Mutations in a minibinder against carbon monoxide dehydrogenase subunit G

The starting design was a 68-residue minibinder that laid two helices against carbon monoxide dehydrogenase subunit G from Sulfolobaceae. All structures and effects on binding described here were computed, not measured.

Target sequence: MKFEGEVQVPISSQELWEYVTSPEKIASCFPGLKSLNKEGDEYKVVGSTGIGFIKGDYKASVKFVQIDKENKTVTLVAKGNGLNSNVDINALVTVIDNPTRLKYSADVKVSGILASIGARLMDSAVNKILNDLFECIKTKASNR

Starting binder sequence: SEEERQESLRQLRRFWRNATRNFRKELAAARADGGLGDPERRRKIRDLIEDFRTLARVMRPAFRRAAQ

Computed backbone of the complex, before any changes:
């Protein structure tokens, strides 16, 4: 499944870049976050989330594969386990100037029970998680 | 191993019970929501029921595989 979009953010592109490259600064914006720990070049996440009536705990790891400061582009991979399923994510995130925007492209692969329920439910859930994340980031930026 | 098999069955049963409980809650809330218009409420209820039926269809073979 592929998810892409662009979100305008009311801060400088430099500030947005710092958020994008520092998961610690936006950890409270992760879905149902319980903990975030850095272990080497990976970020280990534990939380609780839901997809409609399917709810429960998840564990995930996030790794920055490439950080291109010149083009303000990040490539990351994430692997998640929860809700009797596994999720693999490959994402490209770019910070754009004038006005400040965050452009993203994510490829999401699902296995286990969630893979069998159908794309509509997963598409809706992933888009909600992304929207909540971006609105949370906007709120953090506005309160600085 | 038999222990791994039994743990897998316990996890699937817990997952199914939780999903069923949450479905019943969401269905009851949708039926009682006076803030939704009739077409919107009907669509929400229909989608909830279809999604739960899809999960139920998946759970049967998942239980069968875990029992082997």
């Amino acid at each position: 499944m592929k998810f892409e979009g662009e979100v305008q953010v009311p801060i400088s592109s430099q500030e947005l870049w710092e958020y994008v490259t520092s998961p610690e600064k936006i950890a409270s914006c992760f879905p149902g976050l319980k903990s975030l720990n850095k272990e080497g070049d990976e970020y280990k996440v534990v939380g609780s989330t839901g997809i409609g009536f399917i709810k429960g705990d998840y564990k995930a790891s996030v790794k920055f594969v490439q950080i291109d400061k010149e083009n303000k582009t990040v490539t990351l991979v994430a692997k998640g386990n929860g809700l009797n399923s596994n999720v693999d994510i490959n994402a490209l995130v770019t910070v754009i100037d004038n006005p400040t925007r965050l452009k993203y492209s994510a490829d999401v692969k699902v296995s286990g029970i969630l893979a069998s329920i159908g794309a509509r439910l997963m598409d809706s859930a992933v888009n909600k998680i992304l929207n909540d994340l971006f609105e949370c980031i906007k709120t953090k930026a506005s309160n600085r | 191993s038999e222990e791994e098999r039994q743990e897998s069955l316990r996890q699937l049963r817990r997952f199914w019970r939780n999903a069923t409980r949450n479905f019943r809650k969401e269905l009851a809330a949708a039926r009682a929501d006076g803030g939704l218009g009739d077409p919107e409420r009907r669509r929400k209820i229909r989608d909830l029921i279809e999604d739960f039926r899809t999960l139920a269809r998946v759970m049967r073979p998942a239980f069968r595989r875990a029992a082997q």

On binder helix 1, Phe15 packed against target Ile54, Leu83, Asn84 and Ile113, while Asn22 hydrogen-bonded to the backbone of target Phe53. That loop phenylalanine was surrounded by side chains from both helices. On binder helix 2, Asp51 formed a salt bridge with target Arg120, and Thr54 and Val58 lay along the same target helix. Each round mutated the template, the best design so far.

Round 1 introduced Gln11→Arg, Glu26→Asp and Asp47→Leu, giving a probably stronger binder than the starting design. On helix 2, Leu47 packed against target Arg120, which the aspartate had only grazed; leucine can cover the aliphatic part of an arginine. On helix 1, the shorter Asp26 drew back from target Phe53, and position 11 still made no steady contact. All three mutations were kept.

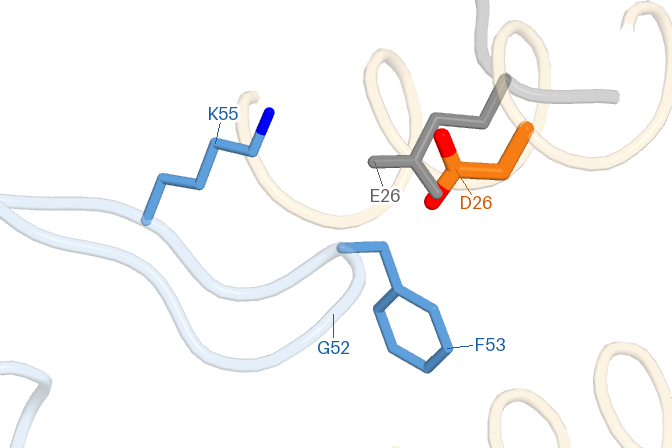
Glu26→Asp beside target Gly52, Phe53 and Lys55, with the old side chain gray, the new one orange and target residues blue. In every panel, a dashed line is a polar contact in that particular model; the description keeps to bonds found in a majority of the models.

In round 2, the predicted consequence of Phe15→Met and Phe52→Tyr was weakened binding. Methionine lost the ring's contact with target Ile54, while position 52, on helix 2, still packed against target Phe53. The lost packing may have mattered in this background. The template was unchanged.

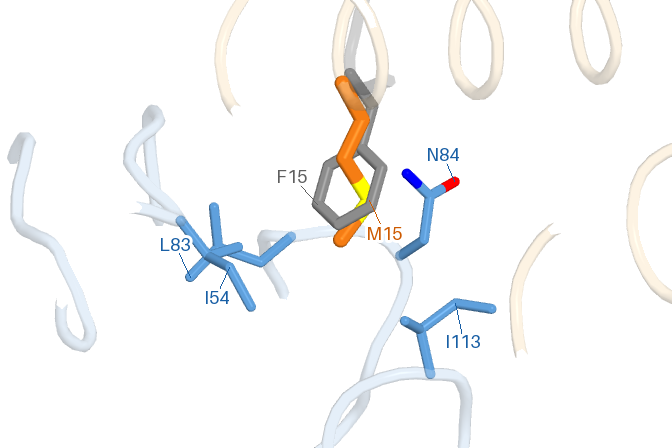
Phe15→Met with target Ile54, Leu83, Asn84 and Ile113.

In round 3, Phe15→Thr, Phe23→Ile, Asp51→Glu and Val58→Thr were together very harmful to predicted binding. The variant could not be placed reliably and was discarded. It had removed two interface rings, including helix 1 Phe23 beside target Phe53, lengthened the salt-bridging acid and put a hydroxyl near target Ile113. Any of these could have contributed.

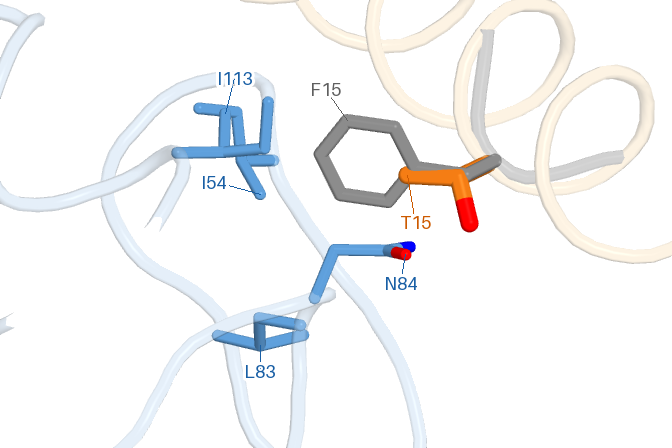
Phe15→Thr, overlaid on the template's pose, with target Ile54, Leu83, Asn84 and Ile113.

The round 4 variant, with Thr54→Arg, Leu55→Tyr and Ala62→Glu on helix 2, was a weaker predicted binder than the template. Arg54 hydrogen-bonded to the backbone of target Ile117 but came close to the like-charged target Arg120. Tyr55 additionally reached target Ile113, whereas Val58 and position 62 lost touch with it, and Asp51 left target Leu121. Repulsion and lost packing plausibly outweighed the gains, and the set was dropped.

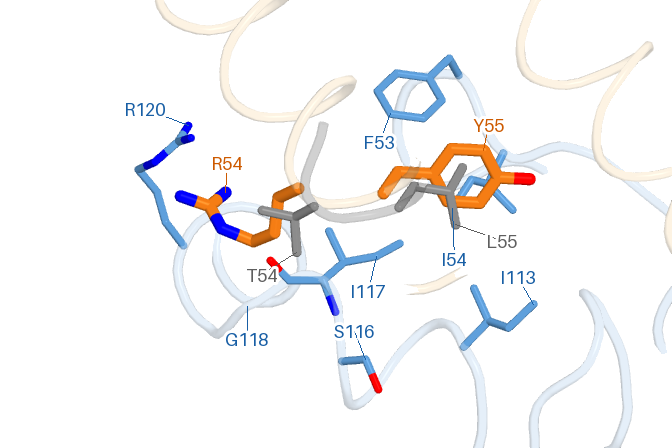
Leu55→Tyr and Thr54→Arg with target Phe53, Ile54, Ile113, Ile117 and Arg120.

When Ser8→Ala, Phe15→Met, Thr54→Arg and Leu55→Tyr were modeled in round 5, the complex was stabilized. Where threonine had barely reached, Arg54 hydrogen-bonded to the backbone of target Ser116 and Ile117 and packed against Ile117 and Gly118, this time without crowding Arg120. Tyr55 preserved packing on target Phe53 and Ile54. On helix 1, Met15 held only target Leu83 and Asn84, and position 8 remained out of contact. Three of these mutations had appeared in losing variants, so context evidently mattered. This became the template.

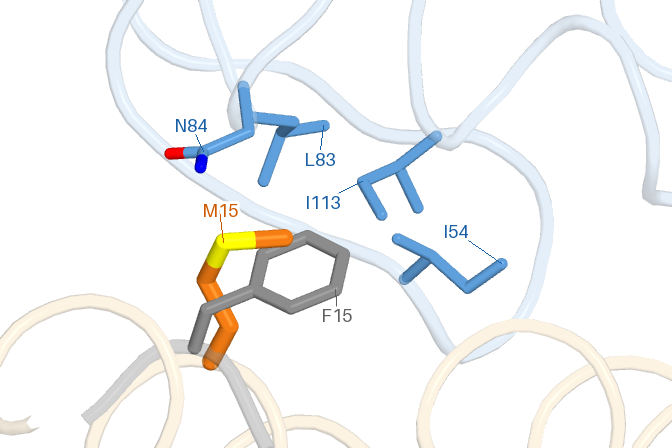
Phe15→Met amid target Ile54, Leu83, Asn84 and Ile113.

Round 6 combined Asn22→Ser and Phe52→Gln, and the variant was probably a far weaker binder than the template. No dependable pose emerged. Serine may be too short to reproduce the hydrogen bond to the target Phe53 backbone, and glutamine replaced an aromatic partner of that ring with a polar one. Neither was retained.

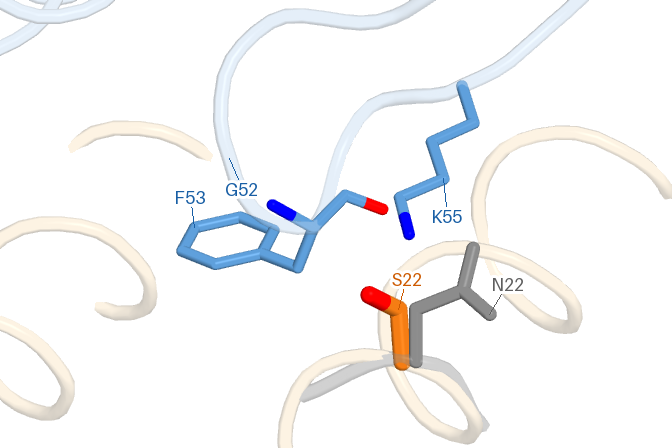
Asn22→Ser, superimposed on the template's pose, near target Gly52, Phe53 and Lys55.

In round 7, Leu12→Gln and Asp51→Val had the computed consequence of greatly weakened binding. The binding mode became uncertain, and the template stood. Leu12, on helix 1, had only brushed target Asn84, so the likelier cause was valine's inability to pair with target Arg120.

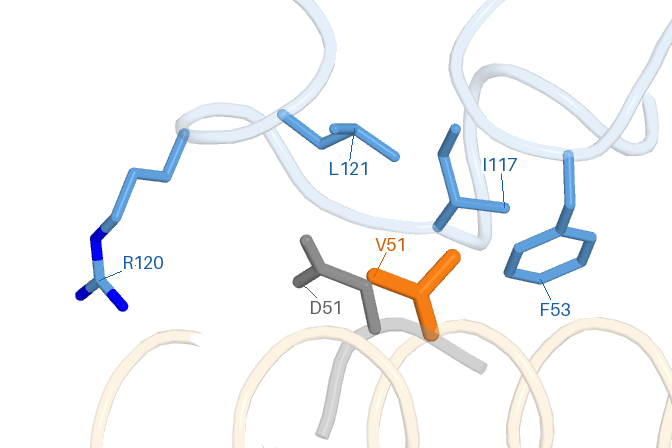
Asp51→Val with target Phe53, Ile117, Arg120 and Leu121.

In round 8, Phe23→Tyr and Ala62→Glu were jointly beneficial to predicted binding. Tyr23 maintained the aromatic packing on target Phe53. Unlike in round 4, Glu62 packed against target Ile113, which alanine had scarcely reached, presumably using its methylene groups. Both were carried forward.

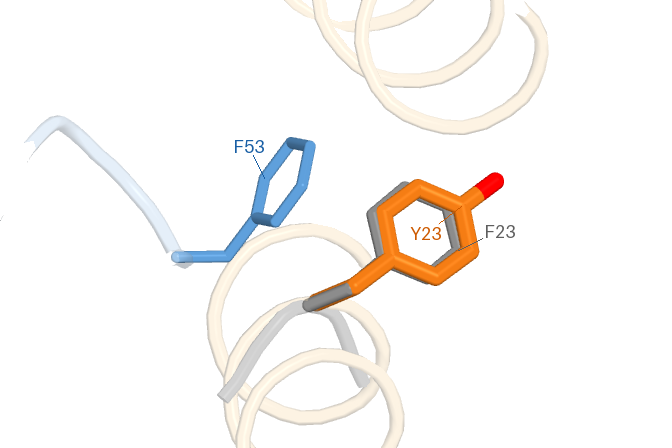
Phe23→Tyr beside target Phe53.

Round 9 tested Arg11→Lys, Asn22→Asp and Phe52→Tyr, yielding a much weaker predicted binder than the template. Its placement was unreliable, and it was set aside. In the template, Arg11 had come to hydrogen-bond with target Asn84, a bond lysine might not reproduce. Aspartate at 22 also lacks the amide donor that may have engaged the target Phe53 backbone.

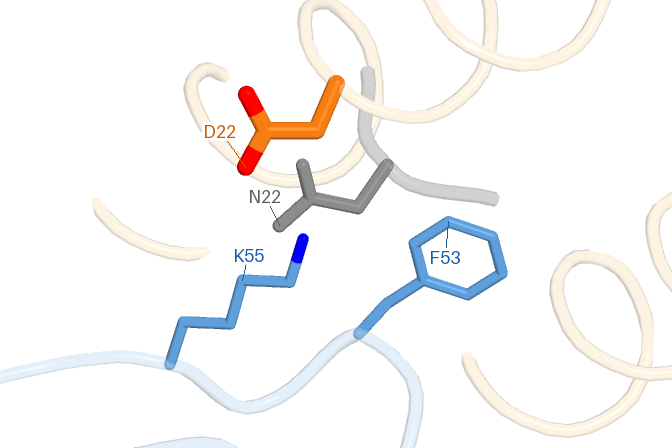
Asn22→Asp near target Phe53 and Lys55.

When Leu12→Phe and Met59→Tyr were modeled in round 10, the complex was strongly destabilized. No trustworthy pose was found, and both were rejected. Leu12 had lightly touched target Asn84 and Ile113, and Met59, on helix 2, had packed against that isoleucine. Two rigid rings may have overfilled this region.

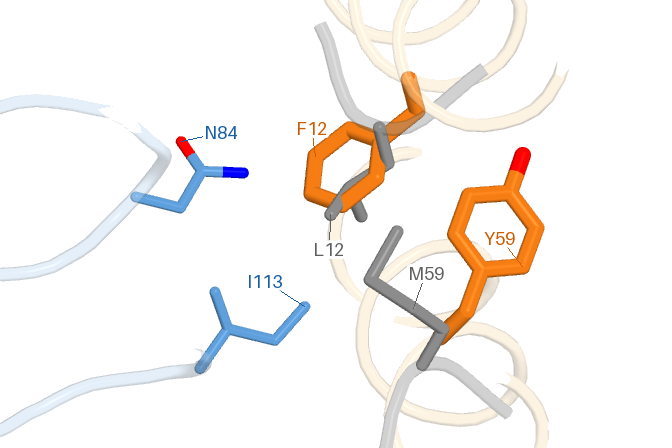
Leu12→Phe and Met59→Tyr with target Asn84 and Ile113.

Round 11 made the reversions Leu47→Asp and Tyr55→Leu, probably producing a far weaker binder than the template. Asp47 gained a salt bridge to target Arg120, Leu55 still touched target Phe53 and Ile54, and Met15 reached target Ile113. However, Arg11 lost its bond to target Asn84. The contacts hardly explained so large a decline, but an added salt bridge was no guarantee of improvement. The template was retained.

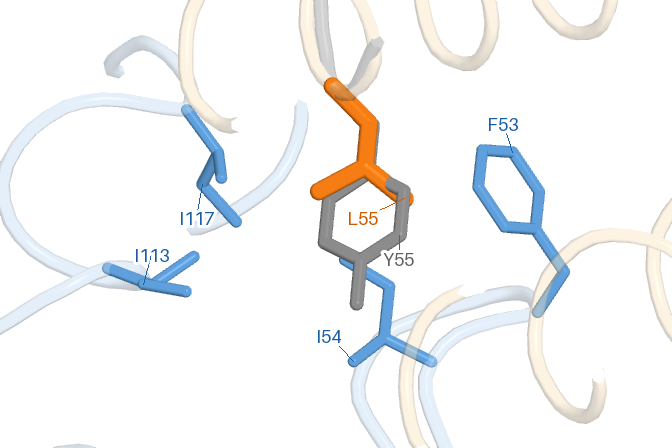
Tyr55→Leu with target Phe53, Ile54, Ile113 and Ile117.

In round 12, the expected consequence of Tyr23→Phe, Leu47→Asn and Tyr55→Leu was sharply weakened binding. All three positions kept their partners, but Met15 again gained target Ile113 and Arg11 again lost target Asn84. This repetition suggested that Tyr55 or Leu47 helped set the binder's orientation, without distinguishing between them. Nothing was carried forward.

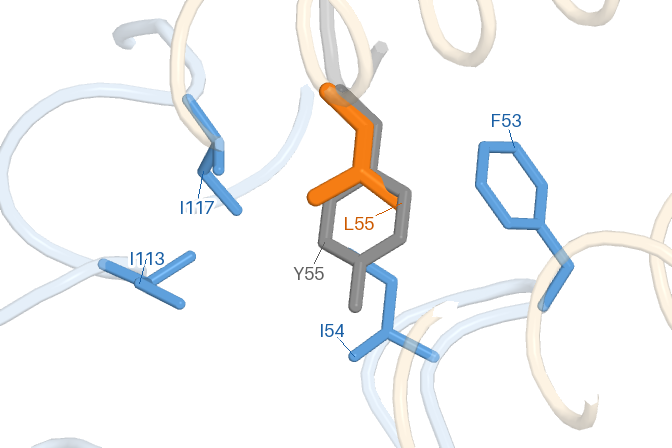
Tyr55→Leu beside target Phe53, Ile54, Ile113 and Ile117.

In round 13, Arg11→His and Met15→Ile were highly detrimental to computed binding. Histidine preserved a hydrogen bond to target Asn84, but Ile15 lost target Leu83. A shorter, β-branched side chain may reach this loop poorly, although the loss of charge at 11 could also have contributed. The pair was discarded.

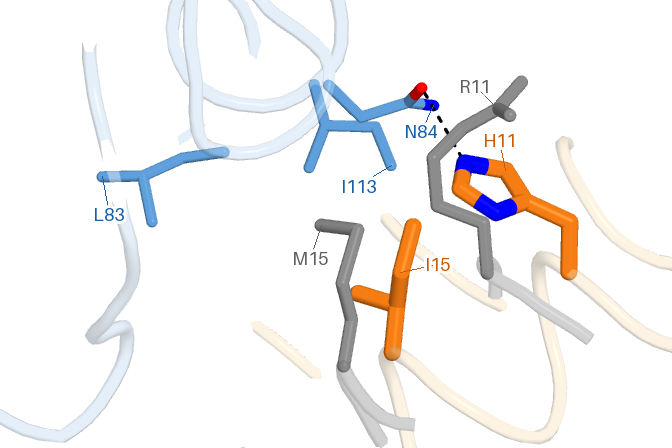
Met15→Ile and Arg11→His with target Leu83, Asn84 and Ile113.

The round 14 variant, carrying Arg11→Glu, Leu47→Ala, Asp51→Ile and Tyr55→Phe, was a far weaker predicted binder than the template. Glu11 no longer hydrogen-bonded to target Asn84, positions 47 and 51 both released target Arg120, and Phe55 left target Phe53. Met15 and Arg54 also lost some contacts. New hydrophobic packing by Met15, Ala19 and Val58 apparently could not compensate, and the template stayed.

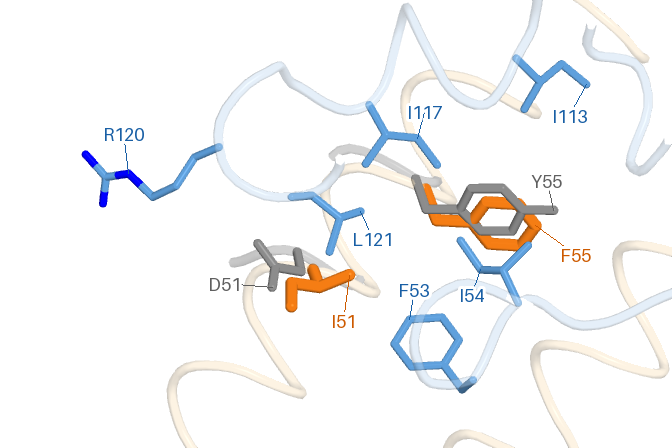
Tyr55→Phe and Asp51→Ile with target Phe53, Ile54, Arg120 and Leu121.

When Phe52→Tyr and Arg65→Lys were modeled in round 15, the complex was essentially unaffected. Tyr52 packed against target Phe53 as phenylalanine had, and position 65, on helix 2, made no steady contact before or after. This tolerance suggested that the other mutations drove the losses in rounds 2 and 9. The template was left as it was.

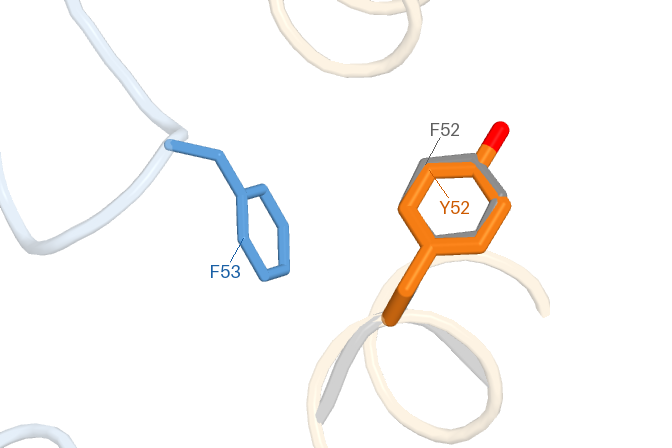
Phe52→Tyr beside target Phe53.

Round 16 introduced Asn18→Lys, Asp51→Asn and Phe52→Trp, and this variant was probably much weaker than the template. It had no well-defined pose and was not kept. Asn18, on helix 1, had only skimmed target Phe53. Neutral Asn51 could not form the salt bridge to target Arg120, and tryptophan may have crowded the target ring.

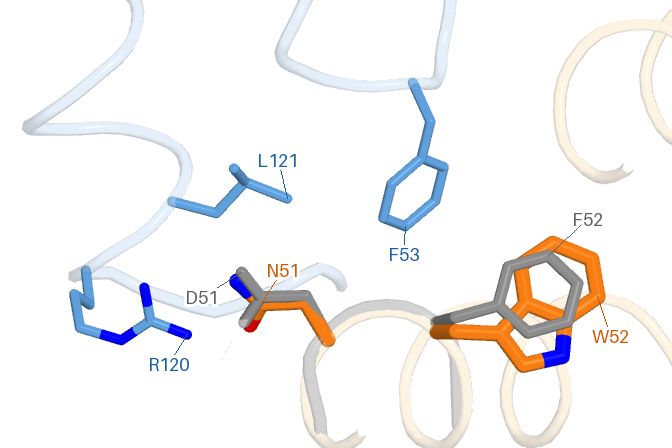
Asp51→Asn and Phe52→Trp, laid onto the template's pose, with target Phe53, Arg120 and Leu121.

The best design was the round 8 variant, combining the mutations of rounds 1, 5 and 8. It was predicted to bind far better than the starting design, with a confidently modeled interface.

Final binder sequence: SEEERQEALRRLRRMWRNATRNYRKDLAAARADGGLGDPERRRKIRLLIEDFRRYARVMRPEFRRAAQ

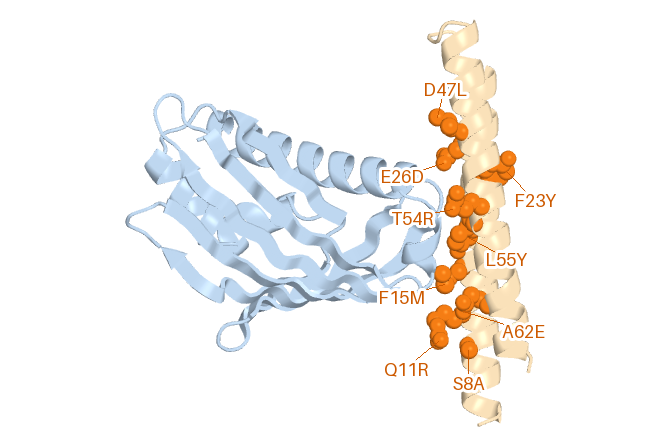
The final complex, with the target pale blue, the binder pale orange and side chains differing from the start as orange spheres.

Although no mutation was tested alone, the predictions favored enclosing target Phe53 with binder Tyr23, Leu48, Tyr55 and phenylalanine or tyrosine at 52, while Asn22 bonded to its backbone. Along the target helix, they favored Asp51 and Leu47 at Arg120, binder Arg54 reaching Ile117 and Gly118, and binder Val58, Met59 and Glu62 covering Ile113. Binder Arg11 and the long, flexible Met15 suited the target loop at Leu83 and Asn84. They disfavored combinations that replaced Asn22 or Asp51, removed the final design's tyrosine at 55, put β-branched residues at 15 or added rings at 12 and 59.